Nanobody replacements against a glutathione-specific gamma-glutamylcyclotransferase

The target is the glutathione-specific gamma-glutamylcyclotransferase of Saccharospirillum, or possibly one domain of it: MWVFGYGSLIWNPEMAVVEDGAASLAHYRREMCIKATVHRGSPEQPGLVLGIRYQAGGCCEGHAFRLDQAQLQPSLHRLIERELVTDCYVPLWLPIDLSDGRSVSALTMVVNESHPQFVQPDLDDKVEMIRHAVGGRGSSRDYLLNIARHLSENDIRDAEIESLVVRLQSQRNHRHVFE

The starting nanobody, numbered sequentially along the chain rather than by an antibody scheme: EVQLVESGGGLVQAGDSLRLSCTASGRVSGNNVFAWFRQAPGKEREFVSVILPIFGYTDYADSVRGRFSISADSAKNTVYLQMNSLKPEDTAVYYCAVTKSGSFRRLKNGTGDAHWGQGTQVTVSS

The two are predicted to dock like this:
């Protein structure tokens, strides 16, 4: 069984893995499109968290993990607790391309676009949500910056994440907060 | 709308086996969670087993672990509970339930929104 990671699974899988490597998922893209009201925001000041969505012609670079069959049930339990506590994601079997040239079917957690927490603000609104939101696990800003750092450390470029980081560091956005 | 029909209950002796079936009418998505619960006379409904069919995750109450086995046949929209080494303490009405995968923990704990079957009686004589 293969699992595709595009976010925190890349650097912190919390599963029993027998093989792993760089992989790409065709026709999907990363997006900050899940409204966060608990861990990275509040109901009054929601933040954003990461998902992937279908995009014809797109490509999402990530990491693939082949699970140890002897420890499959404990690994699946941790994956469920981590990713499927809410209905914000749906599990799908999707074809992925491994860096060694194999094509495999991998379990992938894709955004549930029918969920009320699925949102598509424009770039300026995304920046403002991420800039101001704080939740039980910290700020939405720190969440985004941590994603950007780990993707860079894994040699992954992502246009959505990079654009948001550039906008957060903009001089005009710097003065908005409390001045 | 999802409707659930349980079958396979009956009267058996201690040590016997039974196989319960739960068939969903209508299409369930691959992210649905199925569970078995049971309720003995005068007791609260208790969790028995859960399955997430899309990738074969299963879990069991400690009282049935090693004796009961849950499985799914997605082509038939059917979930099974194989009950081996039955004990008089297993006597109950067995209910099938279904919810979305995001409700997994709440369903396992007997809370949250779910569609329930009518139940099937299992009686284990000593």

All structures and binding outcomes here are predictions drawn from modeled interfaces, not measurements.

What does G56F do in the binder's CDR2? It is predicted to be deleterious. G56 makes a backbone hydrogen bond to the target's Q73, and with phenylalanine there the complex cannot be modeled reliably. Glycine takes little room and permits unusual backbone angles, either of which may matter for this bond. The starting sequence remains the working design.

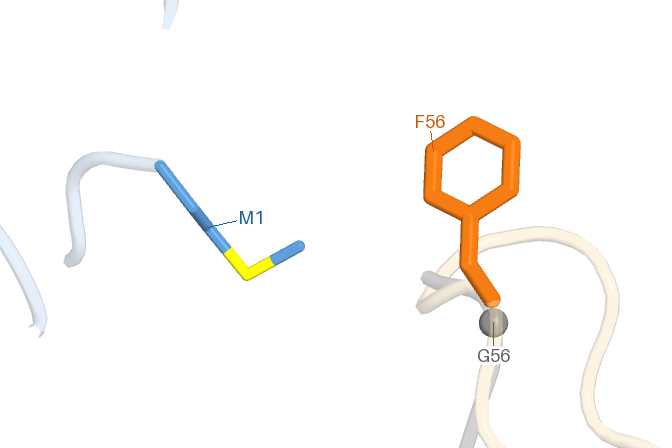
G56F near the target's M1, with the old side chain in gray, the new one in orange and target residues in blue. Each close-up shows one of several predicted models, with close polar atoms joined by dashes; a bond that most other predictions lack is treated as absent in the text.

How does the binder respond to F55Y/S101V? The predicted effect is deleterious, and the pair is dropped. F55 in CDR2 rests against the target's M1, L76, I80, L84 and L107, while S101 in CDR3 only grazes L84 and D87. The variant has no dependable pose. Tyrosine's hydroxyl may be unwelcome in such nonpolar surroundings, but the valine could also be responsible.

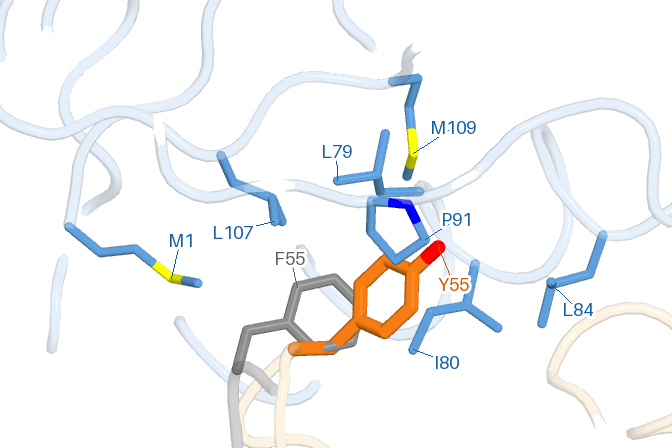
F55Y among target residues including M1, I80, L84 and L107.

What happens with K100L/R105K in CDR3? This pair is predicted to be deleterious and is not kept. K100 lies against the target's D87, and R105 forms a salt bridge with its E81. Leucine removes a positive charge beside an acid, and lysine offers less reach and fewer hydrogen bonds than arginine. Either might matter, though the variant's placement is too uncertain to tell.

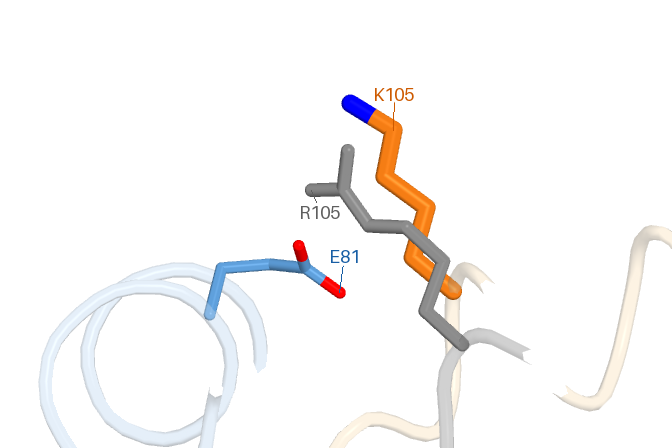
R105K beside the target's E81.

What comes of L52G/S101N? The prediction is deleterious, leaving the working design unchanged. L52 in CDR2 leans on I80 in a target helix, and S101 lightly brushes the target's L84 and D87. No trustworthy complex emerges. Glycine removes a nonpolar side chain and may loosen CDR2, but its effect cannot be separated from the asparagine's.

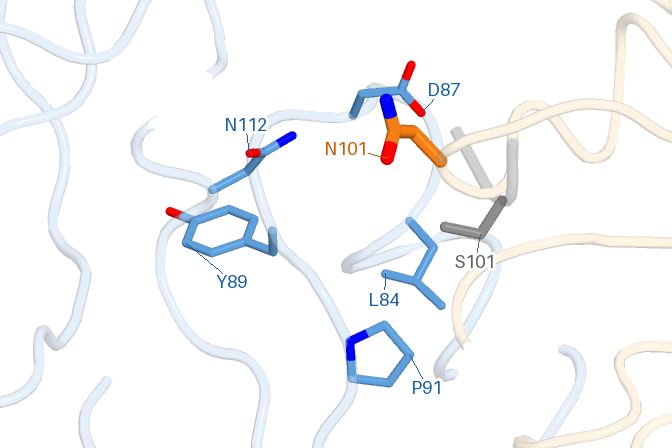
S101N, laid onto the earlier design's pose, near the target's L84, D87 and Y89.

What does G102L do in CDR3? It is predicted to be beneficial and is carried forward. G102 offers only a backbone hydrogen bond to the target's D87. Leucine keeps that bond and adds packing against the target's L84 and P91, apparently covering nonpolar surface that glycine cannot reach. Two neighboring binder residues also gain hydrogen bonds, S101 to D87 and S103 to the backbone of the target's V85.

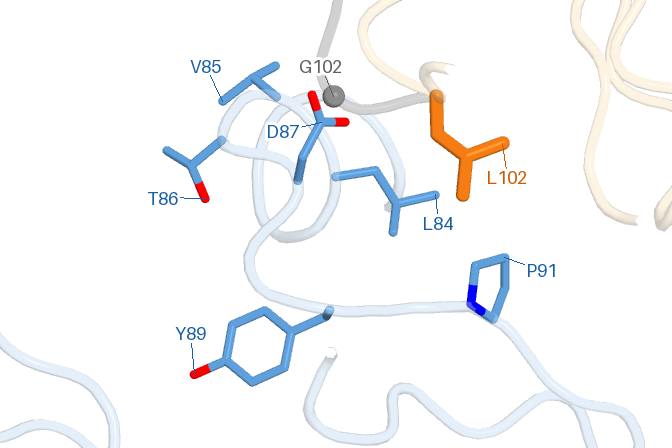
G102L with target residues including L84, V85, D87 and P91.

How does I54W/S101T fare? It is predicted to be strongly deleterious and is set aside. I54 in CDR2 packs against P91 in a target strand and makes a backbone hydrogen bond to the target's W93, while S101 now bonds to D87. The variant cannot be placed with confidence. Tryptophan may be too large, or threonine's extra methyl may disturb CDR3.

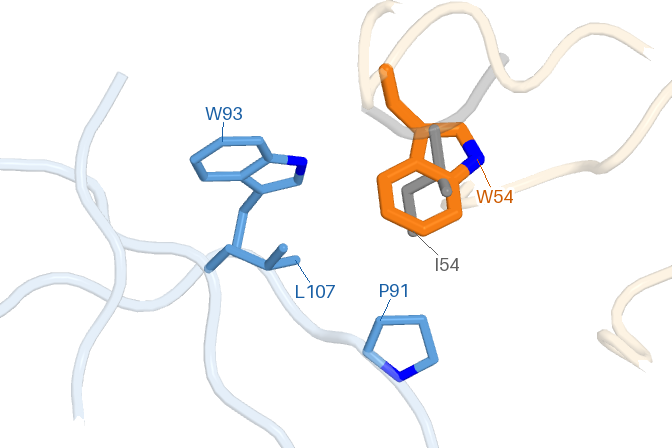
I54W beside the target's P91, W93 and L107.

What is the effect of L52M/I54Y? The pair is predicted to be neutral, so the working design stays. M52 skims the target's I80, as L52 does in the working design. Y54 keeps the backbone bond to the target's W93, adds another hydrogen bond to that residue's backbone, and spreads across P91, L92 and W93. The binder's F55 also reaches W93. In CDR3, however, S101 and L102 lose their bonds to the target's D87, and L102 leaves P91. Gains in one loop seem to be offset in the other.

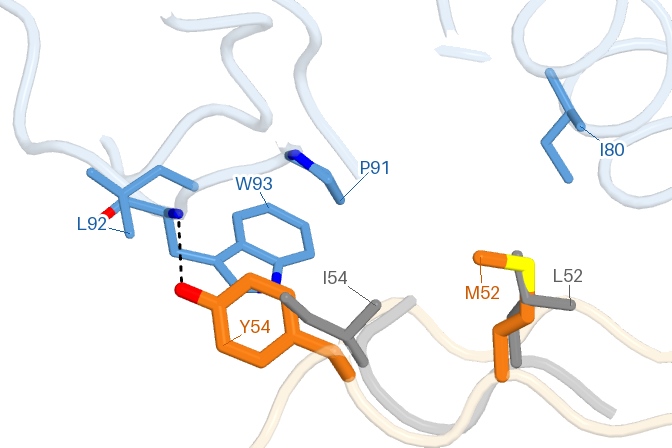
I54Y and L52M with the target's I80, P91, L92 and W93.

What follows from F55M/F104L? The predicted effect is strongly beneficial, and both replacements enter the working design. M55 keeps the target's I80, P91 and L107 but gives up phenylalanine's contacts with M1, L76 and L84. In CDR3, L104 rests on I80 just as F104 did, and S103 loses its bond to the target's V85. The shorter list of contacts does not explain the gain. Slimmer side chains may fit better around I80, but neither replacement can be credited alone.

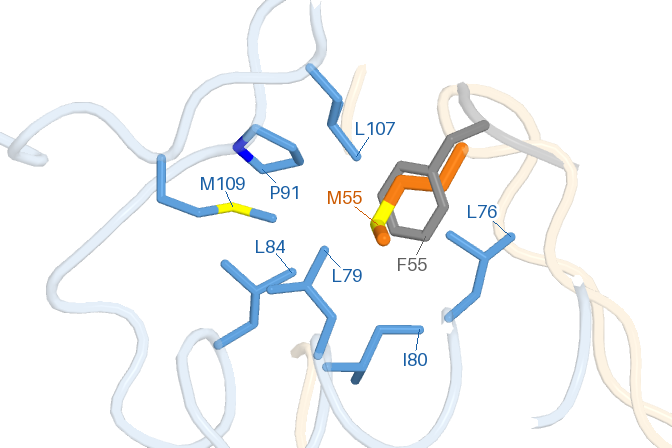
F55M among target residues including I80, L84, P91 and L107.

What does M55L do on its own? It is predicted to be deleterious, so methionine stays. Leucine meets the same target residues, I80, P91 and L107, and the contacts alone do not account for the difference. Methionine's flexible, unbranched chain may follow this surface better than leucine's forked end.

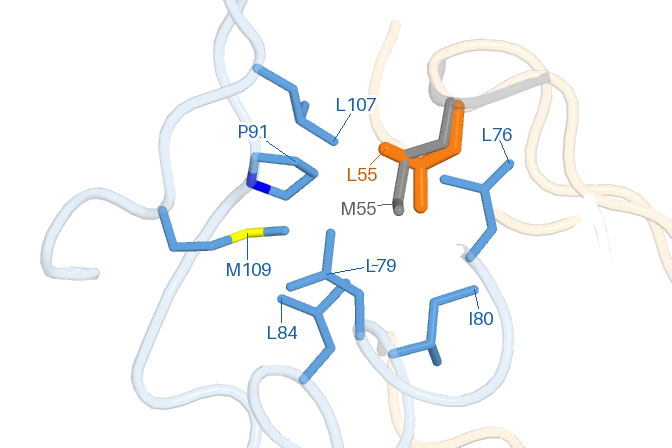
M55L with target residues including I80, P91 and L107.

How does Y57F in CDR2 compare? The prediction is neutral, and tyrosine is retained. Y57 lies along the target's helical residues L76, H77 and I80 and hydrogen bonds to H77. Phenylalanine keeps the packing and loses the bond, which suggests that the ring matters more than the hydroxyl.

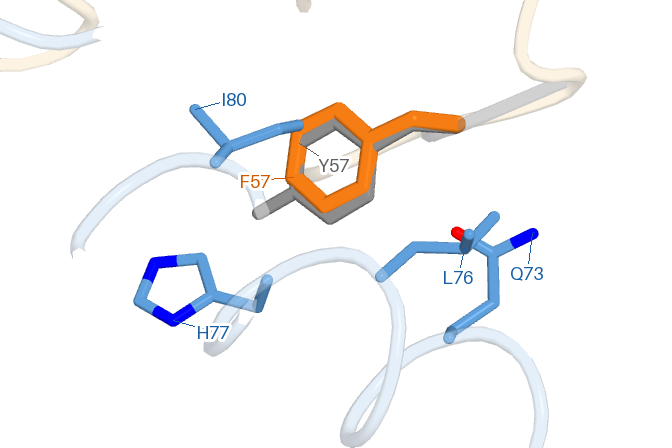
Y57F against the target's Q73, L76, H77 and I80.

What happens with I54L/Y57T? This combination is predicted to be strongly deleterious and is discarded. I54 sits on the target's P91 and W93, and Y57 covers its L76, H77 and I80. The variant yields no reliable pose. Threonine is probably too short to replace the ring, although leucine's different branching at 54 may contribute.

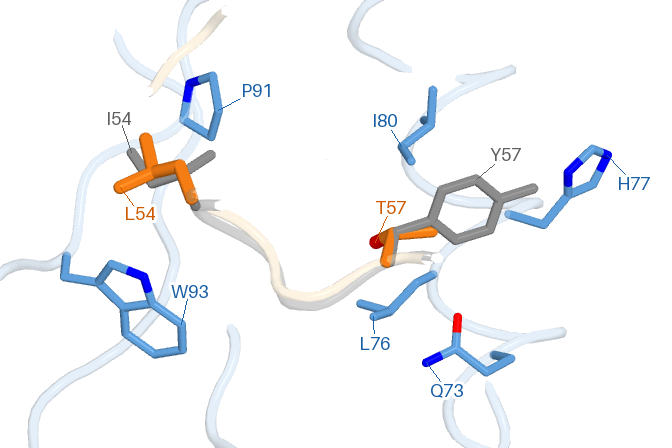
Y57T and I54L, laid onto the earlier design's pose, with target residues including H77, I80, P91 and W93.

What about Y57S/L104N? A strongly deleterious effect is predicted, and the working design is unchanged. Y57 and L104 both pack against the target's I80, and both become smaller or more polar. That would plausibly leave a hydrophobic part of the helix poorly covered, but the modeled complex is too uncertain to confirm it.

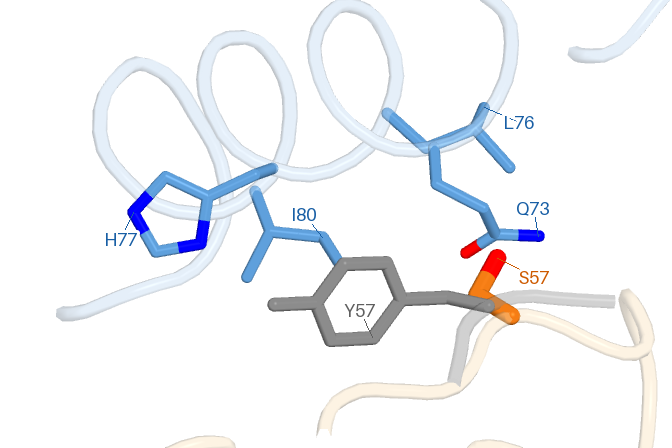
Y57S, laid onto the earlier design's pose, with the target's Q73, L76, H77 and I80.

How does S101Y/L104H in CDR3 turn out? It is predicted to be deleterious and is not carried forward. Y101 packs against the target's D87, which serine by now only grazes, and H104 takes over leucine's contact with I80. The binder's R105 regains a salt bridge with the target's E81, but L102 loses its backbone bond to D87. That loss, or a more polar side chain against I80, may outweigh the new contacts.

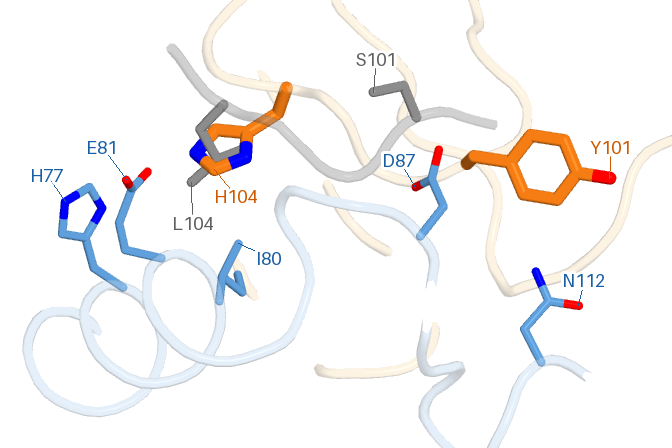
L104H and S101Y with target residues including I80, E81 and D87.

What does Y57T/R106W do? The pair is predicted to be strongly deleterious, so neither is kept. R106 in CDR3 has only a glancing contact with the target's V85, whereas Y57 lies against L76, H77 and I80. The variant finds no credible placement. Losing the ring is the likelier cause, though a bulky tryptophan could add trouble of its own.

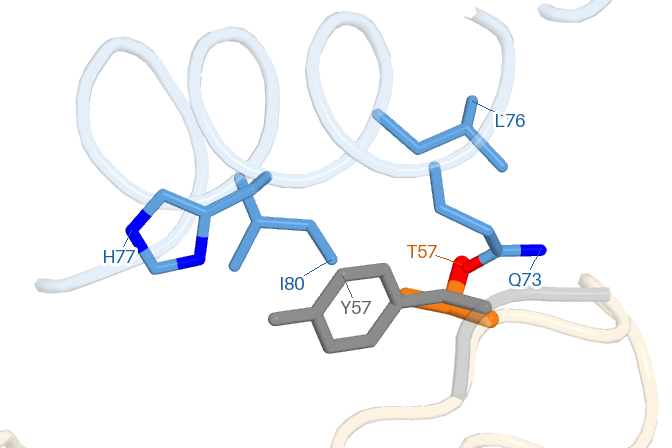
Y57T, laid onto the earlier design's pose, beside the target's Q73, L76, H77 and I80.

What results from Y57L/S103D? The predicted effect is strongly deleterious, and the working design stands. S103 just reaches the target's V85, and aspartate would bring a negative charge toward the loop bearing D87. Leucine at 57 is nonpolar but lacks the flat ring that covers the target helix. With no dependable pose, both explanations remain open.

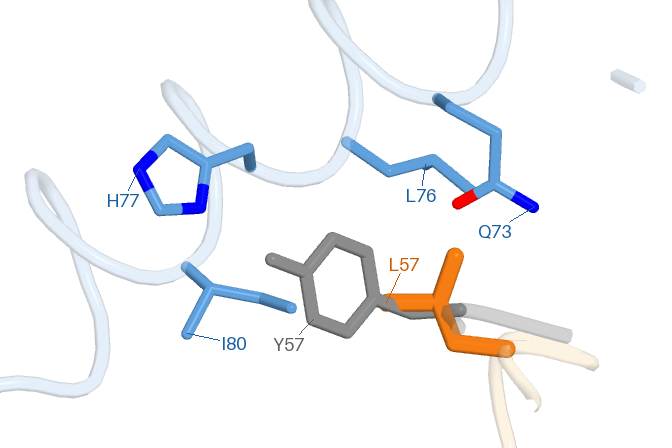
Y57L with the target's Q73, L76, H77 and I80.

How does the binder take L52I/S103N? The pair is predicted to be beneficial and is adopted. I52 touches the target's I80 more lightly than leucine did. N103 grazes the target's D87 as well as V85, and the binder's M55 now packs against the target's L84. These small shifts only partly explain the gain. They may reflect better seating of the loops, with neither replacement isolated.

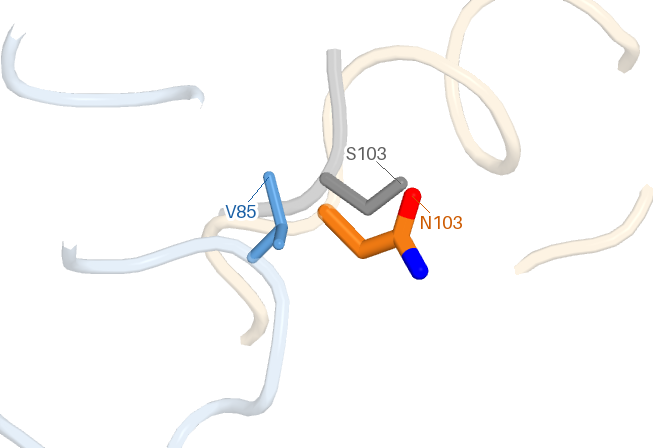
S103N beside the target's V85.

The best design overall carries L52I/F55M/G102L/S103N/F104L. It has a confidently modeled interface and is predicted to bind much better than the starting nanobody.

Its sequence is: EVQLVESGGGLVQAGDSLRLSCTASGRVSGNNVFAWFRQAPGKEREFVSVIIPIMGYTDYADSVRGRFSISADSAKNTVYLQMNSLKPEDTAVYYCAVTKSLNLRRLKNGTGDAHWGQGTQVTVSS

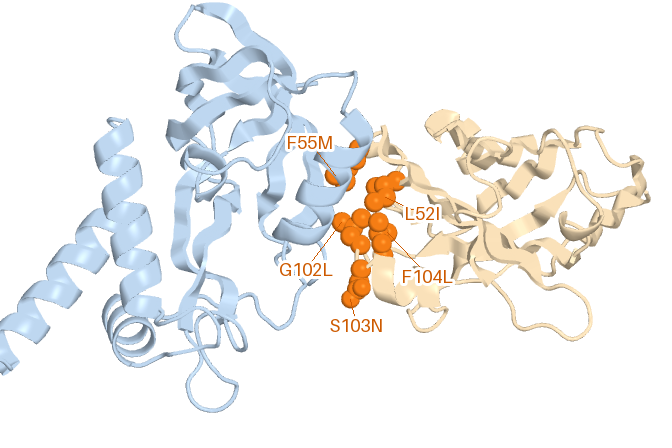
The whole final complex, with the target in pale blue, the binder in pale orange and the side chains that differ from the start as orange spheres.

What does this target want from a binder? The predictions favor well-fitted nonpolar side chains over its I80, L84, P91 and L107. Methionine at binder position 55 contacts all four and is preferred to leucine. Leucine at 102 covers L84 and P91, and leucine at 104 rests on I80. Position 57 appears to need an aromatic ring against the target's L76, H77 and I80, with the hydroxyl optional. Isoleucine at 54 suits the target's P91 and W93, and tyrosine is tolerated there alongside M52.

Hydrogen bonds frame this patch. The binder's G56 and T58 make backbone bonds to the target's Q73, I54 makes one to W93, and S101 and the L102 backbone engage D87. The predictions favor keeping glycine at 56 and serine at 101, with isoleucine at 52 and asparagine at 103 as a pair.

They argue against a bulky residue at 56 and, less firmly because these changes come only in pairs, against nonaromatic residues at 57, polar ones at 104 and tryptophan at 54. Extra contacts are no guarantee of better predicted binding, particularly when they come at the expense of the bonds to the target's D87.